# A nanobody against Caenorhabditis elegans F13C5.5

The surface this nanobody covers is a patch of helices and neighbouring loops, where acidic and basic side chains lie among hydrophobic ones. It belongs to F13C5.5, an uncharacterized protein from Caenorhabditis elegans.

Target sequence: EICPMDKHAICNTGHLSCTCSVSQEDEAPVPEISCNALIARDLETGNFPVVSVEFDLNNSAEALEEFPEDAFRDKISSSLRVDEEDVIVLRTSCVGTDDTLTIQFVILKKDTNSSALPFAIEDLIDAESIATRMKAMGHLSQIANLDVDTIEYTEELVDLEFEPSNLE

Starting nanobody: QVQLQESGGGLVQPGGSLRLSCAASGFTFSLYWMSWVRQAPGKGLEVVSDISSRGGQTDYADSVKGRFTISRDNAKNTLYLQMNSLKPEDTAVYYCAKRGYANFRMFDSRGPGTQVTVSS

Predicted structure:
Amino acid sequence: EICPMDKHAICNTGHLSCTCSVSQEDEAPVPEISCNALIARDLETGNFPVVSVEFDLNNSAEALEEFPEDAFRDKISSSLRVDEEDVIVLRTSCVGTDDTLTIQFVILKKDTNSSALPFAIEDLIDAESIATRMKAMGHLSQIANLDVDTIEYTEELVDLEFEPSNLE
Amino acid sequence: QVQLQESGGGLVQPGGSLRLSCAASGFTFSLYWMSWVRQAPGKGLEVVSDISSRGGQTDYADSVKGRFTISRDNAKNTLYLQMNSLKPEDTAVYYCAKRGYANFRMFDSRGPGTQVTVSS
Repeated sequence: EICPMDKHAICNTGHLSCTCSVSQEDEAPVPEISCNALIARDLETGNFPVVSVEFDLNNSAEALEEFPEDAFRDKISSSLRVDEEDVIVLRTSCVGTDDTLTIQFVILKKDTNSSALPFAIEDLIDAESIATRMKAMGHLSQIANLDVDTIEYTEELVDLEFEPSNLE
Repeated sequence: QVQLQESGGGLVQPGGSLRLSCAASGFTFSLYWMSWVRQAPGKGLEVVSDISSRGGQTDYADSVKGRFTISRDNAKNTLYLQMNSLKPEDTAVYYCAKRGYANFRMFDSRGPGTQVTVSS
């Protein structure tokens, strides 16, 4: 499990059966999950820009057992004036020693022909533009009752360990 | 070509009500968030309210929360604003506006506006 152990959170995408798995014997848990299978047709590019939101969990009174994805999507969609169904959470990851939760997501363009997996990169709204807009907003210091530390775009290599054929 | 036409403005006493309508054509209305935007005399544009493409999400300026209600009828390509408990501060030209997706522009298009005047 790659989640803060004292404030335990089970980090998973909710879109795929990815689950945080962590050894309690290690002092610095290593992230074990990546759910990039959602963008499987672009495995050959090696890079996939996403929006990353890092949450600071140090002020949480209780352990976070599950990422509140519905509340996250609701806040993102209302803030950016996109439809909630177009906000796709790709990955939830935790750095246990830092009490940091990272959520990576993309937003589908309106009028894409596919709401089903896998999505093509050209069906996605530019992640840098999304991150820039979010940072310019003054009201995103908290999302889903979690304190936001940073918002940025990042480039993720597609996780070759999670192949599209495993989704059946 | 995008066409937006507001109606329903007028003169009303404080505490009164008005219902604004906006007829839309020239684009697929049901795919876009829509907004009501107003401009009071001597002031800049203020976004009054937003509504999602299917109507399930709404947002309001703090100054109108609890008094105004945005709605849409996608079968009639029409946007509405129900304005209750009107105050003199609500006096403005009200515009119907089409948003670009993902809010990267304030709005792509707007109508010519309808005047709302709240005065005794």

All structures and outcomes here are computed, so statements about binding reflect the predicted quality of the interface and have no experiment behind them. Residues are numbered sequentially along each chain, without an antibody numbering scheme. Every edit is in the binder, and each variant is built on the running best and compared with it.

## CDR3 position 106 and CDR2 position 59

The first variant is Met106Leu, in CDR3. The starting design has no reliable placement on the target, so we cannot say what the methionine touches. The edit leaves the binder about as sticky toward the target as before, by prediction. Exchanging one hydrophobic side chain for another does not settle the placement, and the start remains the running best.

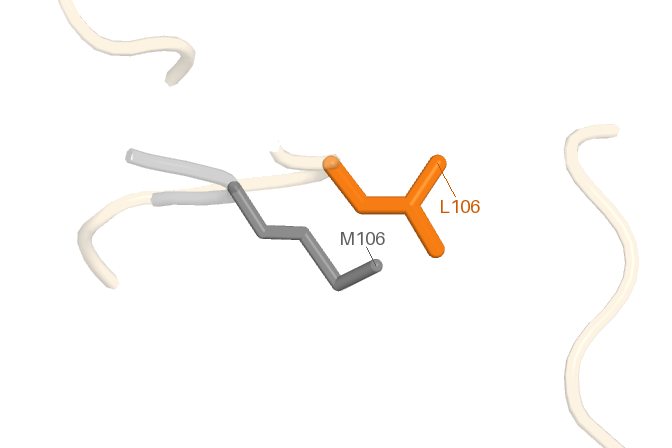
Met106Leu is shown with the old side chain in gray and the new in orange; target residues, blue in the close-ups, are too distant to appear here. These views use one predicted model apiece and draw its polar contacts as dashes; the text goes by what most predictions agree on, which may be fewer bonds.

Asp59Glu + Met106Glu lengthens an acid in CDR2 and adds one to CDR3, again with no old contacts to go on. The pair strengthens predicted binding and becomes the running best. The binder now takes a defined position, with its Glu59 just grazing target Ser78 and Arg81 and its Glu106 finding no consistent partner. Longer reach toward the arginine may help, but such sparse contacts do not explain the gain or tell us which edit supplies it.

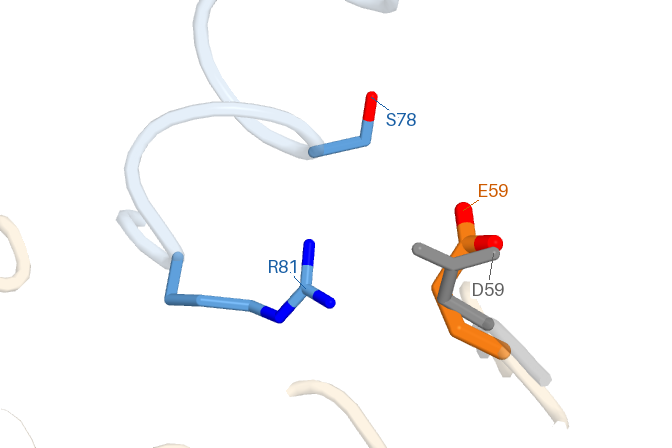
Asp59Glu is shown beside target Ser78 and Arg81.

## Around target Arg81, Val82 and Asp83

Ser53Asn + Glu59Asp changes a CDR2 serine that hydrogen-bonds to target Asp83 and shortens the glutamate near target Ser78 and Arg81. With these edits, the binder is predicted to grip far worse. Its placement becomes uncertain, leaving no new contacts to read. Asparagine may fit poorly where the small hydroxyl sits, though the shorter acid could equally be responsible.

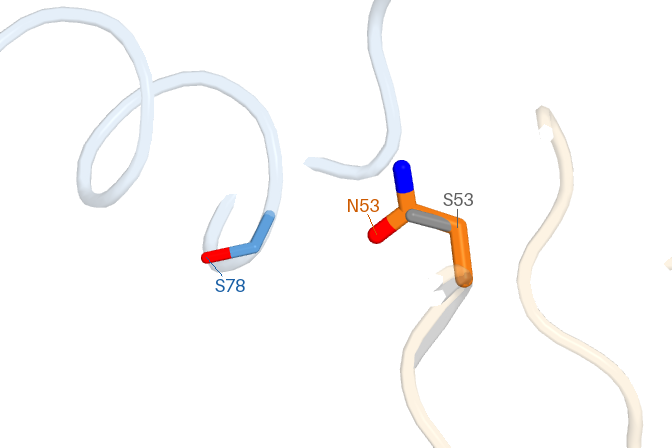
Ser53Asn is shown with target Ser78, the old binder superimposed on the new pose.

Glu59Asp + Tyr101Phe combines the same shortening with the removal of a hydroxyl in CDR3. Binder Tyr101 lies against target Val82, Asp86, Lys110 and Ile125, and hydrogen-bonds to Asp86 and the backbone of Asp83. Predicted affinity after these edits is reduced, and no dependable arrangement emerges. Phenylalanine keeps the ring but has no hydroxyl to offer an acid, a plausible cost that cannot be separated from the edit at 59.

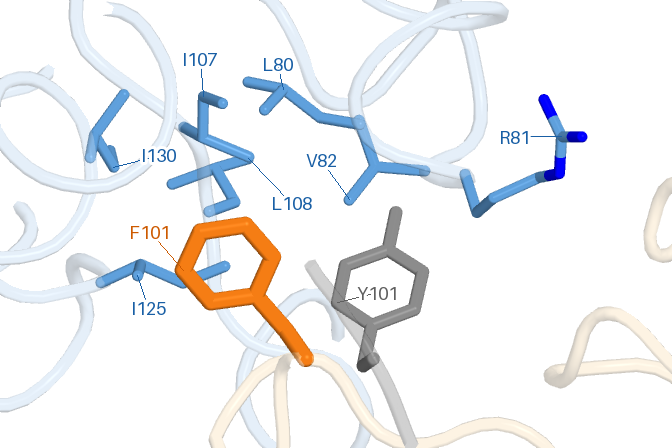
Tyr101Phe is shown among target residues including Leu80, Arg81, Val82 and Ile125.

Asp50Asn + Glu59Asp shortens the glutamate and neutralizes binder Asp50, a CDR2 residue that rests against target Arg81 in a salt bridge. In this mutant, modelled target binding is diminished. The binder again lacks a clear position. An amide has nearly the shape of the carboxylate but none of its net charge, so weaker attraction to the arginine may contribute.

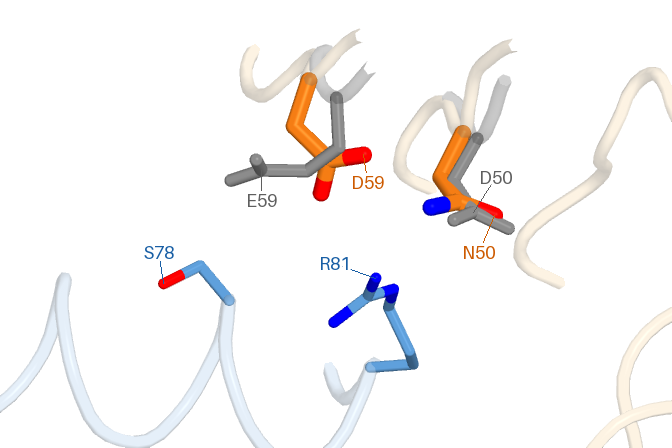
Asp50Asn + Glu59Asp is shown with target Ser78 and Arg81.

Trp33Phe + Glu59Asp pairs the shorter acid with a smaller ring in CDR1. Binder Trp33 covers target Ser78, Arg81 and Val82, and hydrogen-bonds to Asp83 and the Val82 backbone. This form of the binder is expected to grip far less tightly, and it cannot be placed with confidence. Phenylalanine lacks both the breadth and the NH of the indole, which may add to any cost at 59.

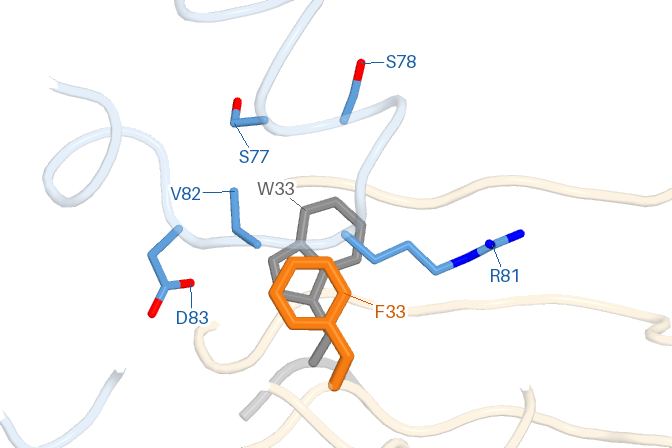
Trp33Phe is shown with target Ser77, Ser78, Arg81, Val82 and Asp83.

Glu59Asp + Glu106Gln alters two glutamates, the first only brushing the target and the second without a lasting contact. The edits render the binder far less sticky in the prediction, with no trustworthy placement. The old contacts do not account for so large a drop. Every variant that restores Asp59 loses its defined position, which suggests that length matters there, although that edit is never made alone. Asp59Glu + Met106Glu remains the running best.

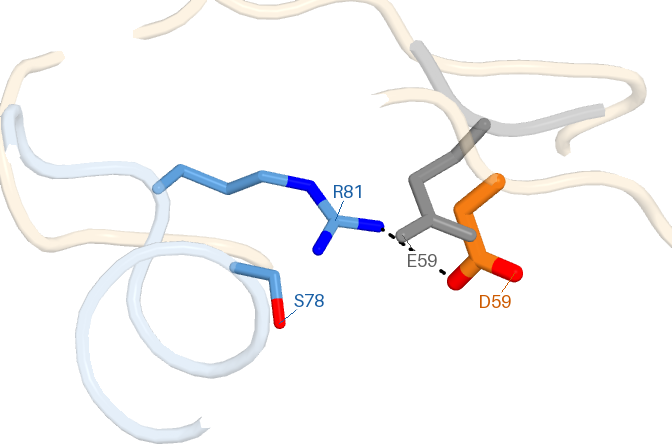
Glu59Asp is shown next to target Ser78 and Arg81.

## Facing target Lys110 and Arg81

Leu31Asp + Arg99Tyr changes two residues that face positive charges. Binder Leu31, in CDR1, leans on target Lys110, while binder Arg99, in CDR3, presses against the like-charged target Arg81. The pair greatly strengthens predicted binding and is carried forward.

Binder Asp31 forms a salt bridge with target Lys110, despite lying near target Asp83 and Asp111. Binder Tyr99 keeps the contact with target Arg81 without the repulsion, and binder Glu59 now bridges to that arginine too. Elsewhere, binder Phe104 gains contact with target Arg133, while binder Ser53 and Gln57 lose hydrogen bonds to target Asp83 and Asp74, respectively. Better charge matching is the likely reason for the gain, though neither edit can claim it alone.

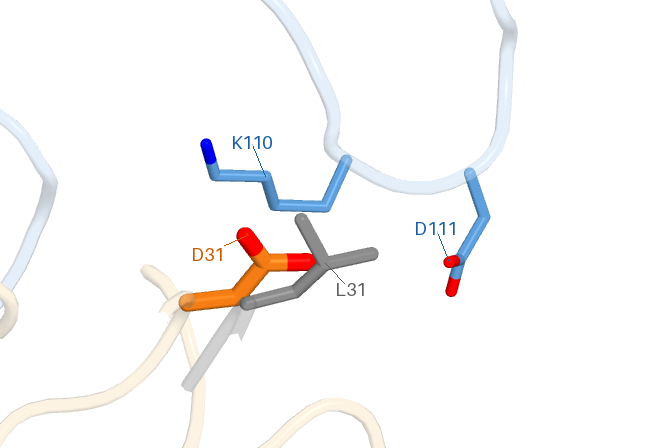
Leu31Asp is shown with target Lys110 and Asp111.

## CDR3 against target Leu80 and Arg133

Glu59Gln + Arg105Gln removes two charges. Binder Glu59 has its salt bridge to target Arg81, and binder Arg105 lies against target Arg81 and Met137 while hydrogen-bonding to the target's Ser78 backbone. With these edits, the binder is computed to grip far worse.

Binder Gln59 hydrogen-bonds to target Ser78, and binder Gln105 touches target Arg133 instead of the old partners. Binder Asp50 also stops packing against target Arg81. Disrupting the group around that arginine probably costs more than is gained by taking a positive charge away from it.

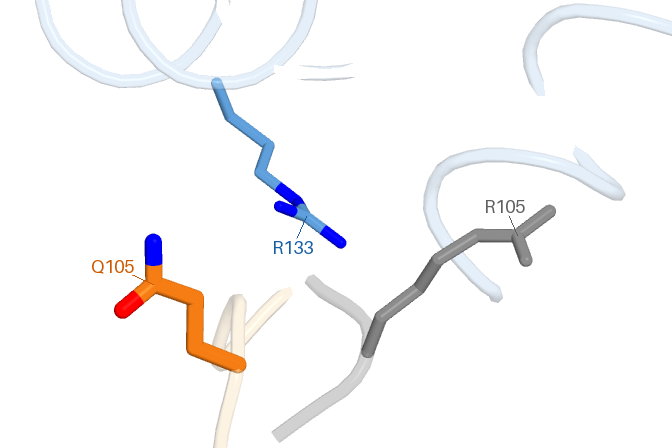
Arg105Gln is shown with target Arg133, the old binder overlaid on the new pose.

Phe104Gln + Arg105Leu replaces a ring resting on target Leu80 and Arg133, along with the arginine that reaches target Ser78, Arg81 and Met137. Predicted affinity after this pair is reduced, so the running best stands.

Binder Gln104 finds target Leu80, Ile130 and Arg133, and its backbone hydrogen-bonds to the last of these. Binder Leu105, however, makes no stable contact, and binder Tyr101 loses its packing on target Asp83 and Asp86. Those losses may outweigh whatever the glutamine adds.

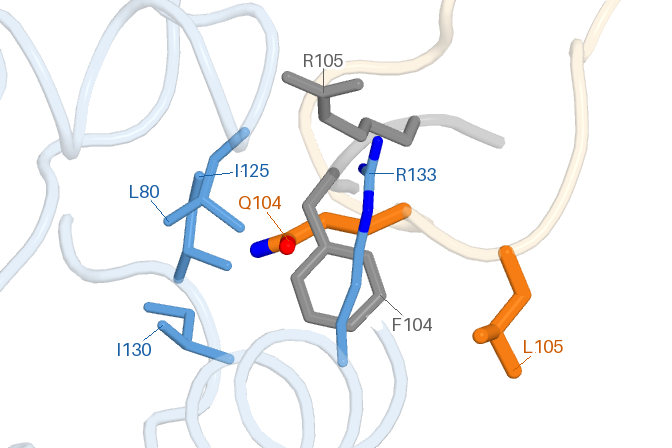
Phe104Gln + Arg105Leu is shown with target Leu80, Ile125, Ile130 and Arg133, the old binder superimposed on the new pose.

Gln57Lys + Ala102Asp + Phe104Leu spans CDR2 and CDR3. Binder Gln57 hydrogen-bonds to target Ser77, binder Ala102 touches target Ile125 and pairs backbones with target Leu80, and binder Phe104 sits on target Leu80 and Arg133. In this mutant, predicted target binding is enhanced, and it becomes the running best.

Binder Lys57 forms a salt bridge with target Asp74, and binder Asp102 lies against target Lys109. Binder Leu104 nestles among target Leu80, Ile125, Ser129, Ile130 and Arg133, with a hydrogen bond from its backbone to that arginine. The backbone pairing with target Leu80 passes to binder Arg105, and binder Ser53 regains target Asp83, although binder Asp31 loses its salt bridge. A branched side chain seems to suit this largely hydrophobic patch better than a flat ring, but any of the three edits could contribute.

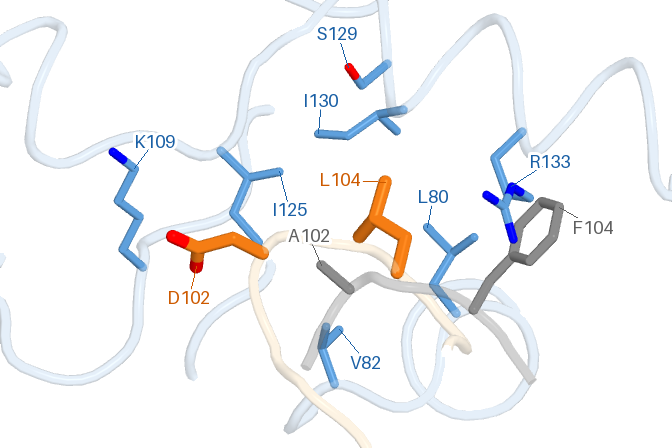
Ala102Asp + Phe104Leu is shown with target Leu80, Val82, Lys109, Ile125, Ser129, Ile130 and Arg133.

## Along target Ser78 to Asp86 and the Lys110 loop

Asp31Tyr + Ser53His + Arg105Asp edits all three CDRs. Binder Asp31 touches target Lys110 near Asp111, and binder Ser53 hydrogen-bonds to target Asp83. Binder Arg105 bonds to the target backbone at Ser79 and Leu80 and contacts target Leu80, Arg81 and Met137. This form is predicted to grip slightly less tightly and is not kept.

The new contacts look favorable: binder Tyr31 hydrogen-bonds to target Asp111, binder His53 retains target Asp83, and binder Asp105 makes a salt bridge with target Arg81. The bond to target Ser79 disappears, but the contacts do not clearly explain the small decline.

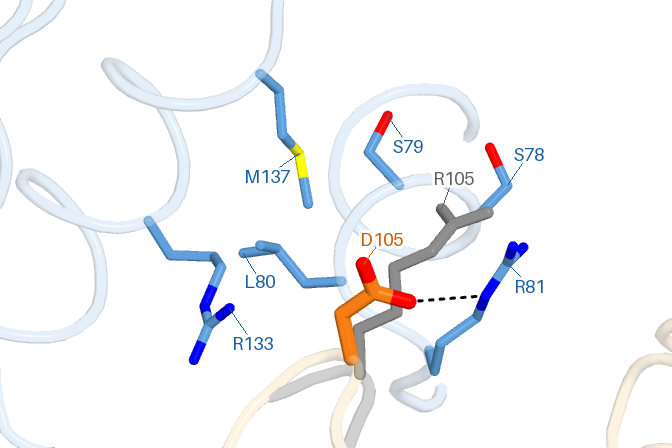
Arg105Asp is shown with target Ser78, Ser79, Leu80, Arg81, Arg133 and Met137.

Trp33Ala, made alone, removes the indole that lies across target Ser78, Arg81 and Val82 and hydrogen-bonds to the Val82 backbone. The edit renders the modelled binder far less sticky toward the target.

The alanine scarcely reaches target Arg81, and the binder shifts. Its Ser52 and Arg54 pick up hydrogen bonds to target Asp83, but its Glu59 loses the salt bridge to target Arg81, its Asp31 leaves target Lys110, and its Tyr101 leaves target Val82. The tryptophan therefore appears to hold the other loops in register as well as supplying its own contacts.

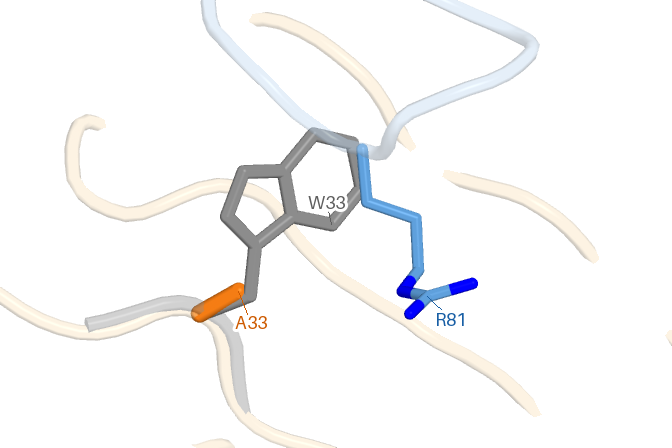
Trp33Ala is shown with target Arg81, the old binder overlaid on the new pose.

Tyr101Glu + Arg105Asn changes two CDR3 residues. Binder Tyr101 now rests on target Val82, Lys109, Lys110 and Ile125 and hydrogen-bonds to Asp86 and the Asp83 backbone, while binder Arg105 engages target Ser79 through Arg81 and Met137. The pair weakens predicted binding.

Binder Glu101 stays against both target lysines and bonds to the Lys110 backbone, but gives up the tyrosine's other partners. Binder Asn105 keeps the backbone bonds while losing target Arg81 and Met137, and binder Leu104 loses packing against target Ser129 and Arg133. The smaller polar side chains probably cover too little of this surface.

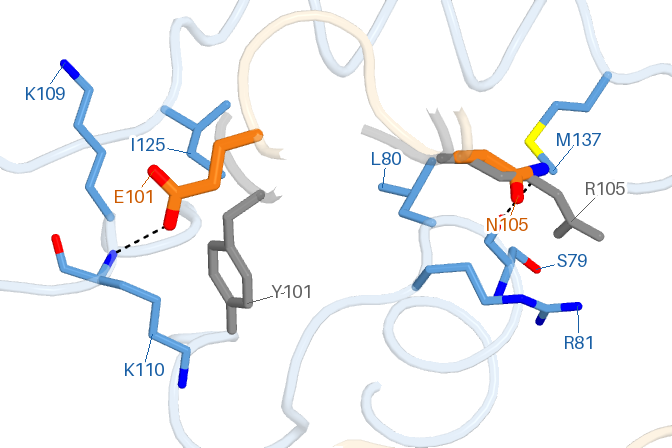
Tyr101Glu + Arg105Asn is shown with target Ser79, Leu80, Arg81, Lys109, Lys110, Ile125 and Met137.

## The whole interface

The best design overall carries Leu31Asp + Gln57Lys + Asp59Glu + Arg99Tyr + Ala102Asp + Phe104Leu + Met106Glu. Its interface is modelled with confidence, and its predicted binding is far better than that of the start.

Final nanobody: QVQLQESGGGLVQPGGSLRLSCAASGFTFSDYWMSWVRQAPGKGLEVVSDISSRGGKTEYADSVKGRFTISRDNAKNTLYLQMNSLKPEDTAVYYCAKYGYDNLREFDSRGPGTQVTVSS

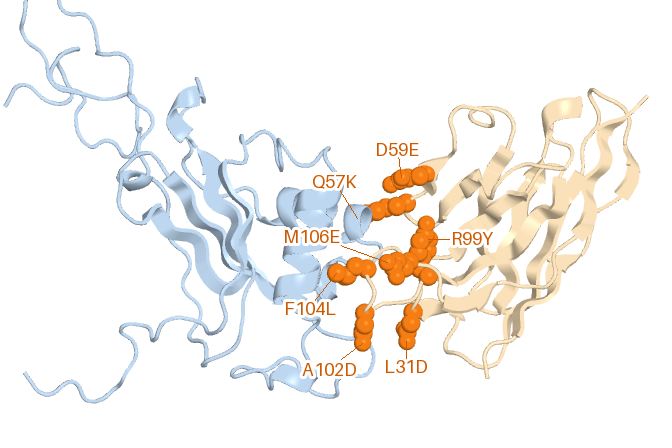
The final complex is shown with the target in pale blue, the binder in pale orange and the side chains that differ from the start as orange spheres.

The predictions favor a binder that surrounds target Arg81 with aromatic rings, its Trp33 and Tyr99, and with acids, its Asp50 and the long Glu59. The evidence is most direct for Trp33. In CDR3 they favor Tyr101 for combined packing and hydrogen bonding, Leu104 for the patch at target Leu80, Ile125 and Ile130, and a residue at 105 that keeps the backbone pairing and reaches target Arg81 and Met137, as arginine does. Around this core, the favored design sets binder Lys57 against target Asp74, and binder Asp31, Asp102 and Glu106 against target Lys110, Lys109 and Arg133, respectively.

The predictions argue against shrinking binder Trp33. Less directly, because the edits come in combinations, they disfavor shortening or neutralizing binder Glu59, neutralizing its Asp50, replacing its Tyr101 or keeping arginine at 99. They also caution against judging by charge alone, since a variant can gain a salt bridge and still rank lower.